# Designing a minibinder against the methyltransferase UbiE

The target is the ubiquinone/menaquinone biosynthesis C-methyltransferase UbiE, and the binder has 67 residues.

Target sequence: MSILDVGCGNGFFTYYFSKLAYTVGIDYSRYMLSINPCDLLIQGSALQLPFKTNSFDLIFCSNLLHHVEDPESVVSEMKRVSKKFVILSEPNRNNPLMALFSVLVREERGQLKFSLSYLKKVAISSGLNILDACSLGSVVPNKTPLFLLELFKKIDKKSVVGFYSIVLAHK

Starting design: MSFNALSKLSKEQTIAMAELALVEVRALIAEDEEEEGDEEESEEERIIRKILYLLRFQAKMEPILSQ

The predicted pose of the binder on its target:
């Protein structure tokens, strides 16, 4: 199995994936690649991935789409390069802490569009078939009383308010 | 305070956090397998499952790293 990490940045996901399967990382930023601990790295644009159609079994993208003007074009390129799977992960604007973060940090204001529903729409509009879509992570601050934590864990499993929206799709 | 704290790590910190994630994901998988039993899955399904558990780890760590 082969994995392409699109927008790999400093390599947290790239490194983890490299322990599971053959993994290549691509990022536009030469600086971010310079601090990435992985060996198989390419500088390039997600709008024009320098790979043939059906080159990788799984294409992964995290925290990239909210920075681009046309996320459907990026996801269309990911679909083209994929043999089977695409995984998308974005901060969830329906999470109150993420929404506040998106307002307060200028670099992250693009996140204001990215709900789970919007991420699913981008994937479907790009021609992908959704296998699973959910939000992950607690919306609860660290100091939440224990009885409320149990309630939020139950809600968070099937909630649209988790910290991250995740779409698993196939070509 | 930043929910993108993982993207600001040094090379050494990135390796350390990814190695911690490998350990924690193993624990999360073991917890869920206790409920589901020993169902067979393909290598592709197993890798995808590990990626999905990594995303749970990221969501767990973001509040901690942003303190």
């Amino acid at each position: 199995m082969s994995i392409l990490d699109v927008g790999c940045g400093n390599g947290f996901f790239t490194y983890y994936f490299s322990k599971l399967a053959y993994t290549v990382g691509i990022d536009y930023s030469r600086y971010m690649l310079s601090i990435n601990p992985c060996d198989l790295l390419i500088q390039g644009s997600a709008l024009q991935l320098p790979f043939k159609t059906n080159s990788f079994d799984l294409i992964f993208c995290s925290n990239l789409l909210h920075h681009v003007e046309d996320p459907e074009s990026v996801v269309s390129e990911m679909k083209r390069v994929s043999k089977k799977f695409v995984i998308l992960s974005e901060p969830n604007r329906n999470n109150p802490l993420m929404a506040l973060f998106s307002v307060l940090v200028r670099e992250e204001r693009g996140q204001l569009k990215f709900s789970l529903s919007y991420l699913k729409k981008v994937a479907i509009s790009s021609g992908l078939n959704i296998l699973d879509a959910c939000s992950l992570g607690s919306v609860v601050p660290n100091k939440t009383p224990l009885f409320l934590l149990e309630l939020f864990k139950k809600i968070d499993k099937k909630s649209v308010v988790g910290f991250y929206s995740i779409v698993l799709a196939h070509k | 305070m930043s929910f993108n704290a993982l993207s600001k790590l040094s090379k050494e910190q990135t390796i350390a956090m990814a190695e911690l994630a490998l350990v924690e994901v193993r624990a999360l998988i073991a917890e869920d397998e206790e409920e589901e039993g020993d169902e067979e899955e393909s290598e592709e399904e197993r890798i995808i499952r590990k990626i999905l558990y990594l995303l749970r780890f990221q969501a767990k760590m973001e509040p901690i790293l942003s303190q």

The binder's opening loop touches target Asn10 and Phe101. Its first helix lies along target Phe12, Tyr15 and Tyr16, while its second covers a hydrophobic surface including target Phe13, Phe60 and Ile166.

All structures and binding changes here are computed, not measured. Each mutant is compared with the parent, the best design so far.

## M1E, L55E, A59S and Q67H

Would these changes be predicted to make binding worse or better?

Result: Worse. Binder Glu55 hydrogen-bonds to target Ser89 but loses leucine's packing on Phe60, and burying a carboxylate among hydrophobic residues is probably costly. Binder Ser59 settles against target Gly137, while the changed ends make little contact.

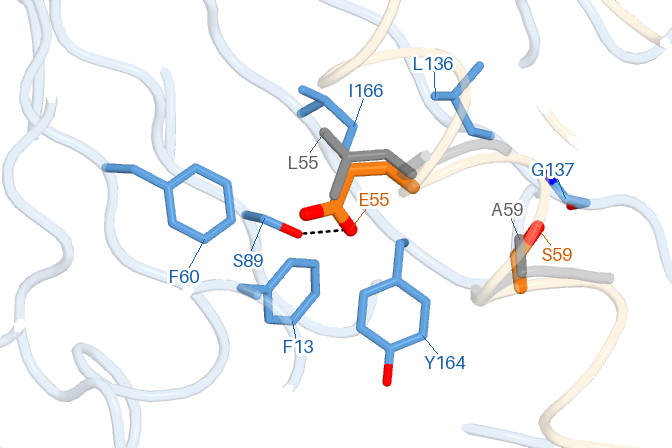
L55E and A59S near target Phe13, Phe60, Ser89 and Gly137, with old side chains gray, new ones orange and target residues blue. Dashes in these pictures mark polar contacts in a single prediction; the text counts only contacts that most of the models share.

## L6R and R56Y

What is the expected impact of these changes on binding?

Result: Negligible, most likely. Binder Arg6 trades contacts with target Asn10 and Phe12 for Phe101 packing and a Glu108 salt bridge. Binder Tyr56 meets target Leu136 and Lys153. The pose shifts, and gains may simply offset losses.

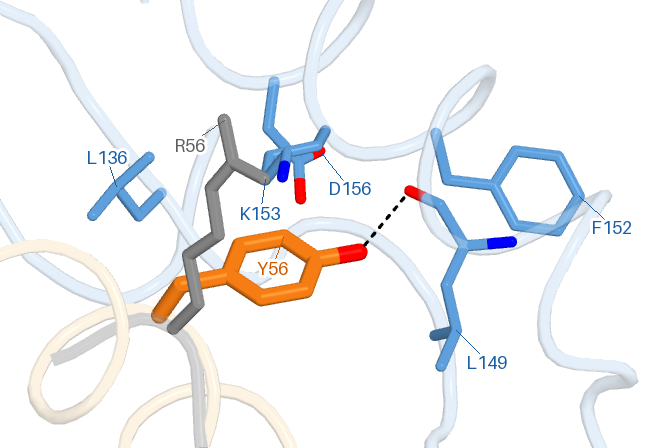
R56Y near target Leu136 and Lys153.

## L52W, L55Y, E62D and P63F

Do these changes leave predicted binding intact?

Result: Yes, essentially untouched. Binder Trp52 spreads across target Ile87, Leu136 and Leu168. Binder Tyr55 keeps leucine's hydrophobic partners and hydrogen-bonds to target Ser62 and Ser89. Binder Asp62 retains the bond to target Tyr164, and binder Phe63 reaches target Val139. The pose shifts, and the extra contacts bring no clear benefit.

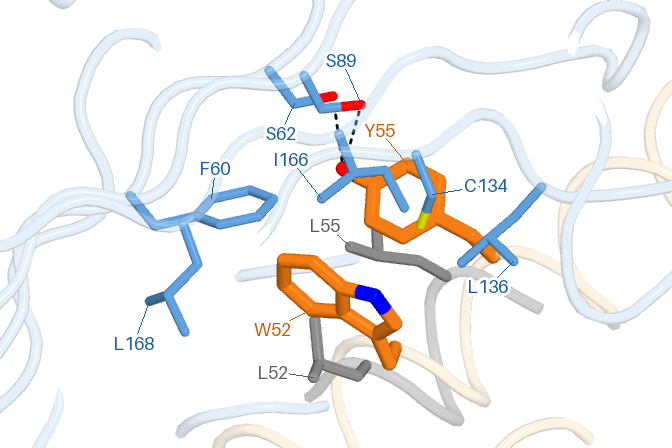
L55Y and L52W among target Phe60, Ser62, Ser89, Leu136 and Leu168.

## F3M and E19Y

Is this mutant predicted to bind worse than the parent?

Result: Yes, it is worse. Binder Phe3 nestles against target Met98, Phe101 and Phe163, and binder Glu19 hydrogen-bonds to target Tyr15. Neither replacement holds a steady contact, so either loss could be responsible.

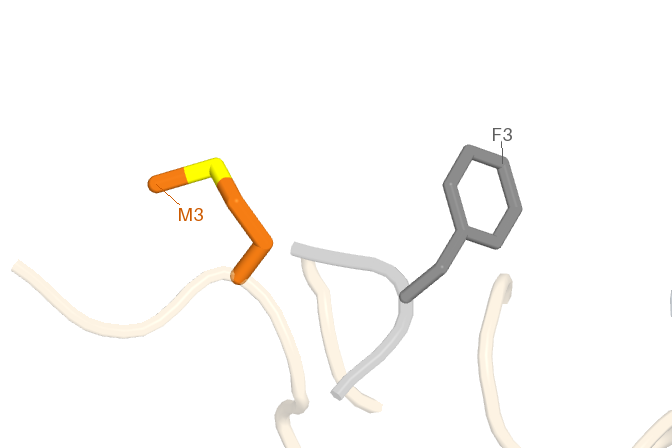
F3M, with the old binder laid onto the new pose and no target residue close enough to draw.

## K50I and L54I

Hypothetically, would this pair weaken or strengthen modelled binding?

Result: Weaken it. Binder Ile50 adds packing on target Tyr16, and binder Ile54 still meets target Phe12, Phe13 and Tyr16. Binder Ile48 loses target Leu58, but the contacts explain little. Isoleucine's branching near the backbone may fit this helix less well.

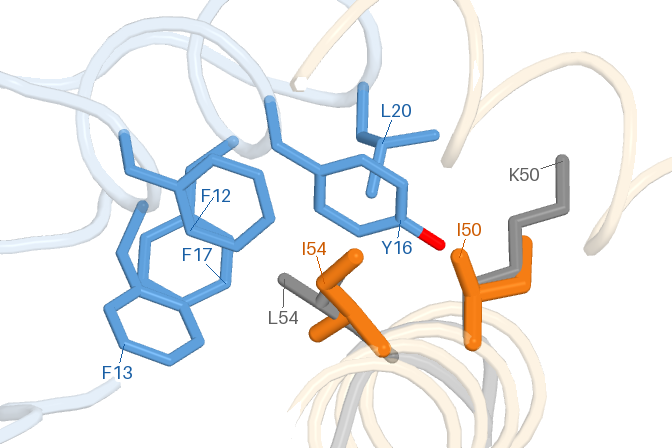
L54I and K50I beside target Phe12, Phe13, Tyr16 and Leu20.

## N4D and K8Y

How would you describe the predicted effect of these loop changes?

Result: Probably negligible. Binder Asp4 gains a hydrogen bond to target Asn63, while binder Tyr8 only grazes target Asn10, as lysine does. An exposed hydrogen bond may add little because water competes for it.

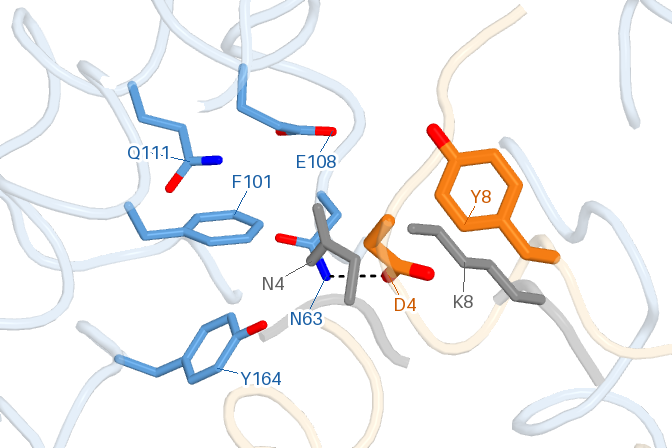
N4D and K8Y with target Asn63, Phe101 and Glu108.

## A18K and K50R

Is binding expected to survive these changes intact?

Result: No, they impair it. Binder Lys18 reaches the backbone of target Asn10, while binder Arg50 loses the backbone hydrogen bond to target Tyr16. The pose shifts and the opening loop loosens. A long, charged side chain may fit poorly where alanine lies against target Phe12 and Tyr15.

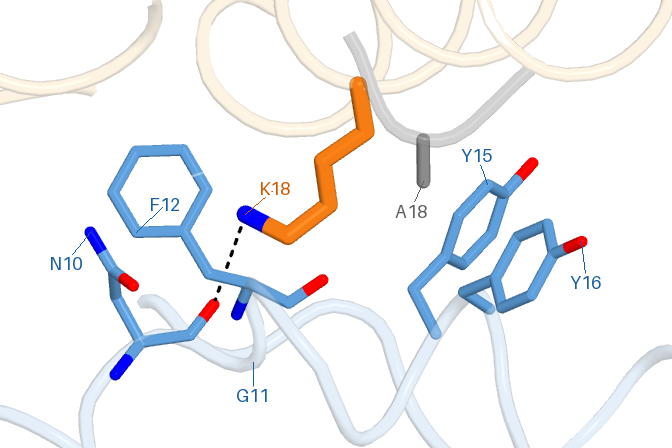
A18K beside target Asn10, Phe12 and Tyr15.

## M1Q, S2G, L6I and P63F

Does this mutant fall below the parent in predicted binding?

Result: No, it is better, and becomes the parent. Binder Ile6 keeps leucine's contacts with target Asn10 and Phe12, while binder Gln1 and Gly2 make no lasting contact. Position 63 moves from target Phe163 to Val139, and binder Ala59 now meets target Phe163. P63F also appears in an earlier neutral mutant, so no single change can take the credit.

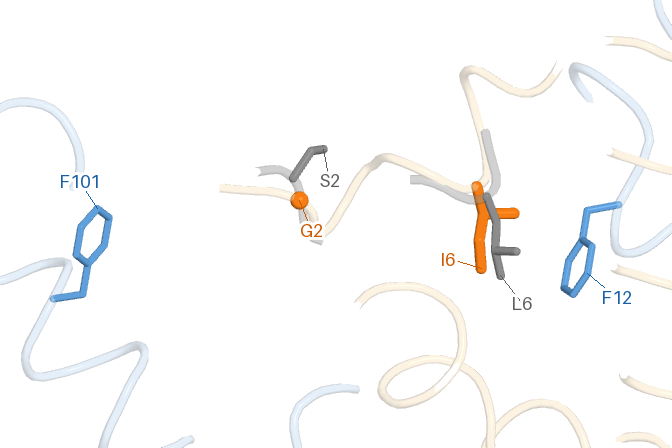
L6I and S2G near target Phe12 and Phe101.

## A18E, K50S, L54I and F63L

Would predicted binding be worse or better with these changes?

Result: Worse. Binder Glu18 puts a charge against target Phe12 and Tyr15, and nearby binder Thr14 loses packing. Binder Leu63 lets go of target Val139, while binder Ser50 and Ile54 keep their predecessors' partners. L54I and a charge at position 18 each recur in a setback, making both suspects.

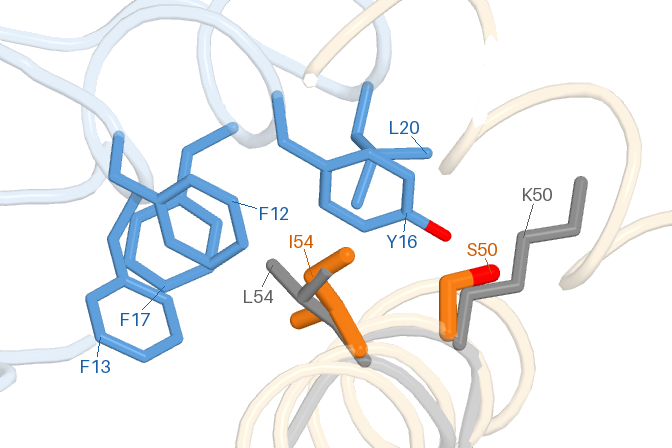
L54I and K50S beside target Phe12, Phe13, Tyr16 and Leu20.

## I47L and K50S

What effect on binding is expected from this pair?

Result: Positive, most likely, and both carry forward. Binder Leu47 adds target Ile3 to its packing on Met1 and Leu20, plausibly filling this hydrophobic patch better. Binder Ser50 gives up target Leu20 but hydrogen-bonds to Tyr16. K50S also features in the preceding setback, so its value may depend on accompanying changes.

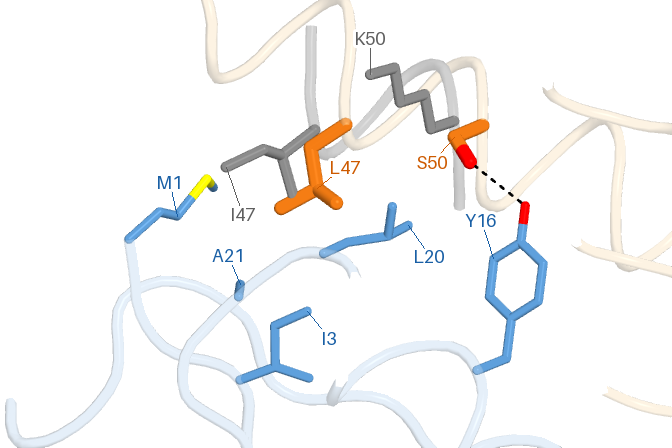
I47L and K50S near target Met1, Ile3, Tyr16 and Leu20.

## F3S, M17A, A18D and E19A

Does modelled binding remain intact with these changes?

Result: No, it is severely impaired. No reliable pose emerges, so only the old contacts offer clues. The changes remove binder Phe3's ring from the target Phe101 patch, shorten the side chain on target Phe12, place a charge beside it and remove a hydrogen-bond partner of target Tyr15.

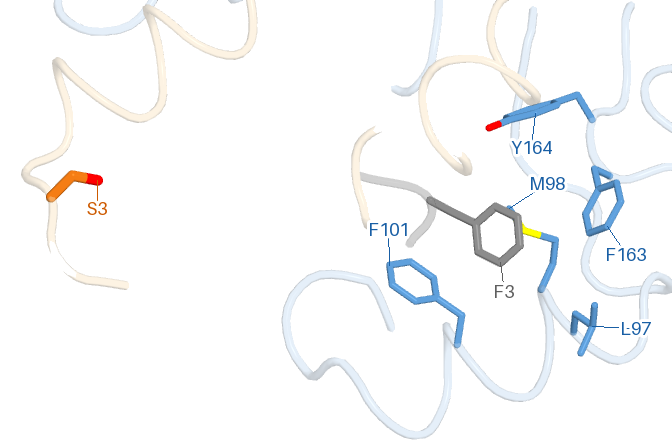
F3S near target Met98, Phe101 and Phe163, with the mutant laid onto the earlier design's pose.

## I15Y and A21F

Is this mutant expected to bind worse than the parent?

Result: Yes, far worse. Binder Tyr15 keeps isoleucine's partners, target Tyr15 and Pro37. Binder Phe21 only brushes target Tyr16, where alanine packs closely, and binder Ser7 loses its bond to target Asn10. The rings may be too bulky for this face of the helix.

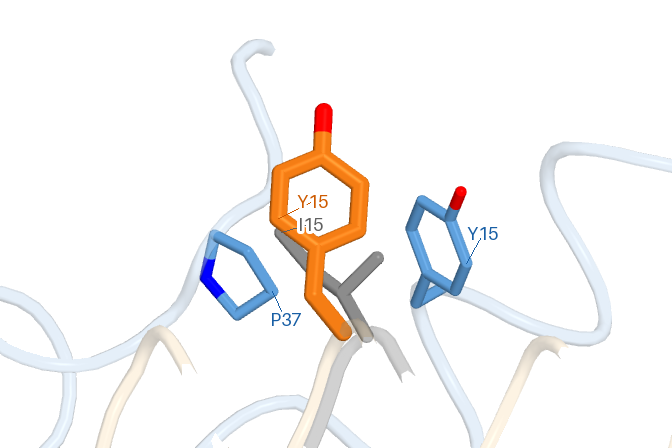
I15Y beside target Tyr15 and Pro37.

## I15Y and D32M

Hypothetically, would these changes make computed binding worse or better?

Result: Far worse. Binder Met32 gains a contact with target Lys154, but binder Tyr15 loses target Pro37, and binder Lys11 loses its hydrogen bond to the target Ser34 backbone. I15Y is common to both this large drop and the preceding one, making it the likely cause.

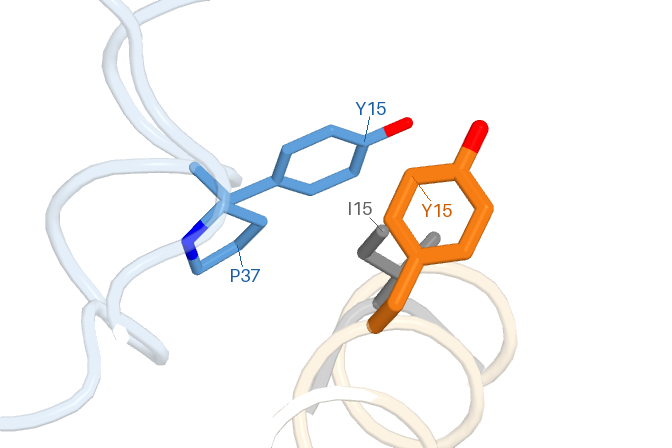
I15Y with target Tyr15 and Pro37.

## N4F, V25Y, L54Y and E62R

How would you describe the modelled impact of these changes?

Result: Negligible, most likely. Binder Tyr54 keeps leucine's aromatic partners and hydrogen-bonds to the target Phe12 backbone, while binder Arg62 bonds to target Tyr164. Possibly offsetting this, binder Phe4 loses asparagine's bond to target Glu108, and binder Tyr25 only skims target Tyr16.

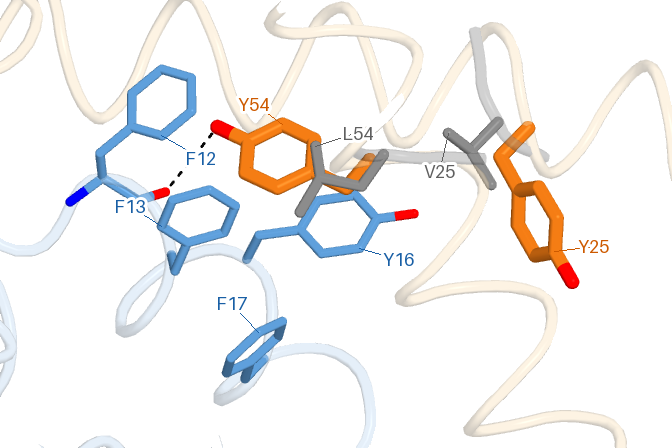
L54Y and V25Y near target Phe12, Phe13 and Tyr16.

## M17V and L52I

Do these changes preserve predicted binding?

Result: Yes, and they improve it, giving a new parent. Binder Val17 packs on target Phe12 as methionine does, and binder Phe57 regains contact with that ring. Binder Ile52 only grazes target Ile166. The compact valine may leave its neighbours more room, though neither change is tested alone.

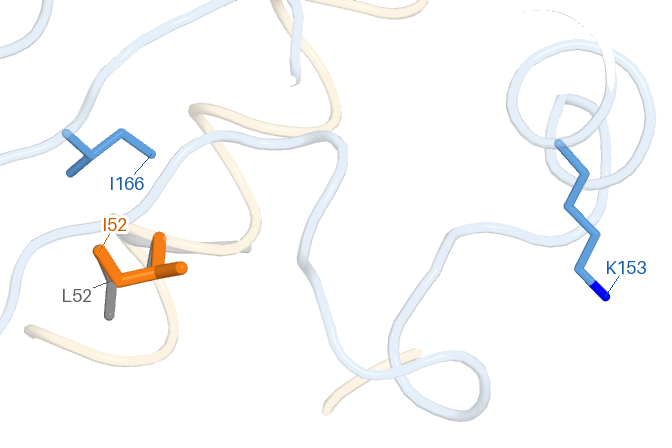
L52I near target Lys153 and Ile166.

## G2A, A18E, L28V and I51P

Is this mutant's predicted binding worse than the parent's?

Result: Yes, far worse, with no dependable pose. In the parent, binder Ile51 sits among target Phe17, Leu58, Phe60 and Ile87. Proline probably sacrifices that packing and disrupts the helix, and binder Glu18 again brings charge to an aromatic site. Binder positions 2 and 28 have little contact to lose.

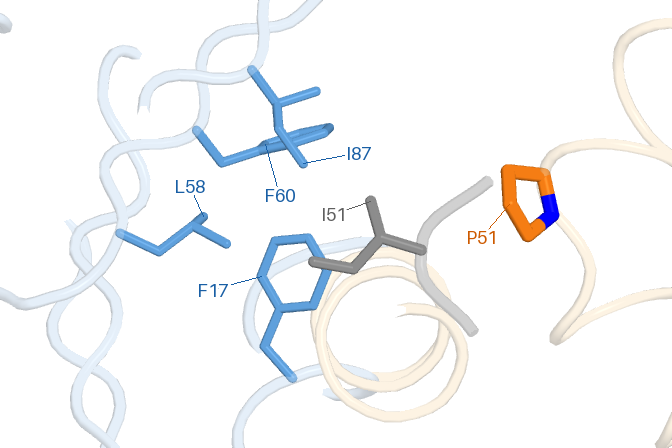
I51P near target Phe17, Leu58, Phe60 and Ile87, with the mutant laid onto the earlier design's pose.

## S7G and Y53H

Would this pair be expected to make binding worse or better?

Result: Neither. Binder position 7 bonds to target Asn10 through the backbone, which glycine can still do. Binder position 53 has no steady target contact with either ring.

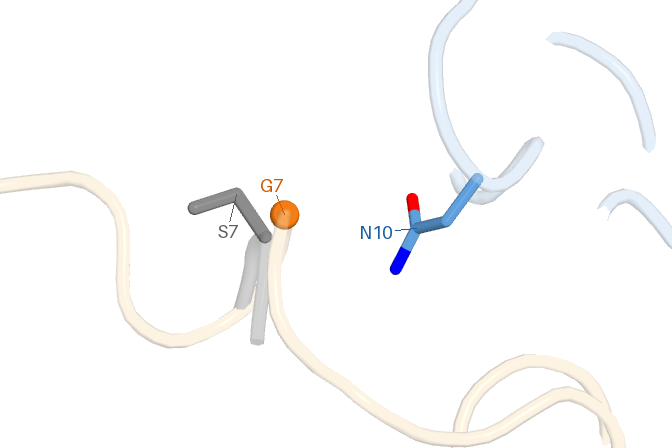
S7G beside target Asn10.

## E62D and I64K

What is the predicted impact of these changes?

Result: Negative, most likely. Binder Asp62 gains a hydrogen bond to target Tyr164, and binder position 64 stays clear of the target. Binder Gln58 loses target Phe12, but the contacts do not explain the drop. E62D appears in an earlier neutral mutant, so I64K or the altered context may matter.

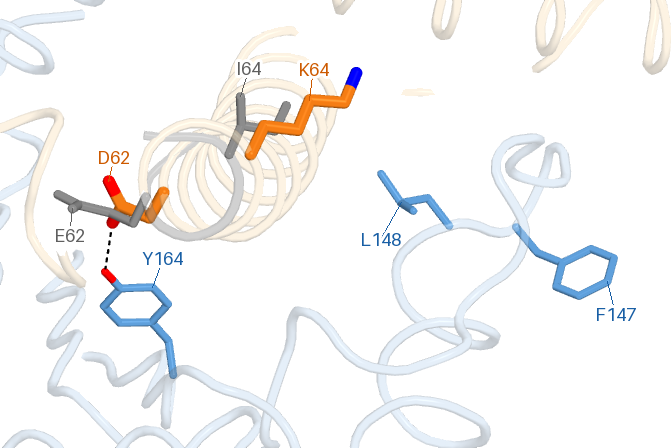
E62D and I64K with target Phe147, Leu148 and Tyr164.

## S7G and L28A

Do these changes leave modelled binding intact?

Result: Yes, essentially untouched. Binder Gly7 again keeps the backbone bond to target Asn10, and binder position 28 remains off the interface, so neither side chain seems important here. The parent stays.

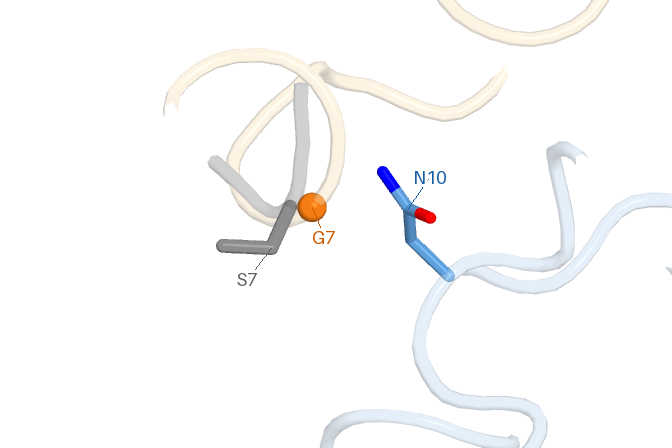
S7G next to target Asn10.

## What this target wants from a binder

The best design carries M1Q, S2G, L6I, M17V, I47L, K50S, L52I and P63F. It has a confidently modelled interface and is predicted to bind far better than the start.

Final design: QGFNAISKLSKEQTIAVAELALVEVRALIAEDEEEEGDEEESEEERLIRSIIYLLRFQAKMEFILSQ

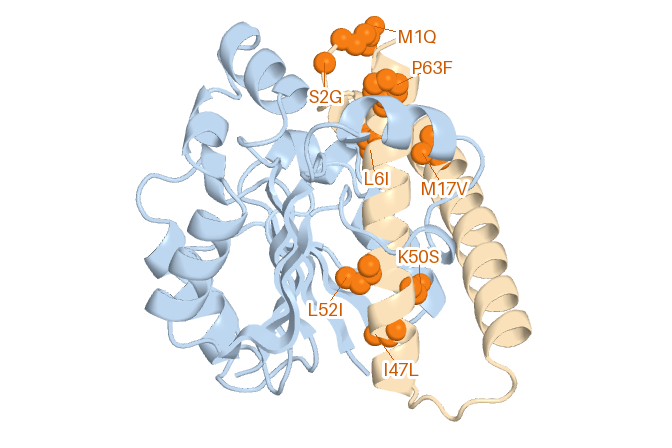
The whole final complex, with the target pale blue, the binder pale orange and side chains that differ from the start as orange spheres.

The predictions favor close hydrophobic fit over added bulk or extra hydrogen bonds. On the binder's first helix, they favor compact Ile15, Val17, Ala18 and Ala21 against target Phe12, Tyr15, Tyr16 and Pro37. On the second, binder Leu47, Ile48, Ile51, Leu54 and Leu55 cover the surface around target Phe13, Leu20, Phe60 and Phe85. Tyrosine appears tolerable at binder positions 54 and 55.

In the opening loop, the favored arrangement keeps binder Phe3 against target Phe101 and the backbone bonded to target Asn10. At the edges, binder Glu19 and Ser50 hydrogen-bond to target Tyr15 and Tyr16, and binder Glu44 pairs with target Lys84.

In the binder, the predictions argue against replacing Phe3, charge at 18 or 55, large rings at 15 or 21, proline at 51 and isoleucine at 54. Every mutant combines changes, so these warnings are inferences, firmest where a setback recurs.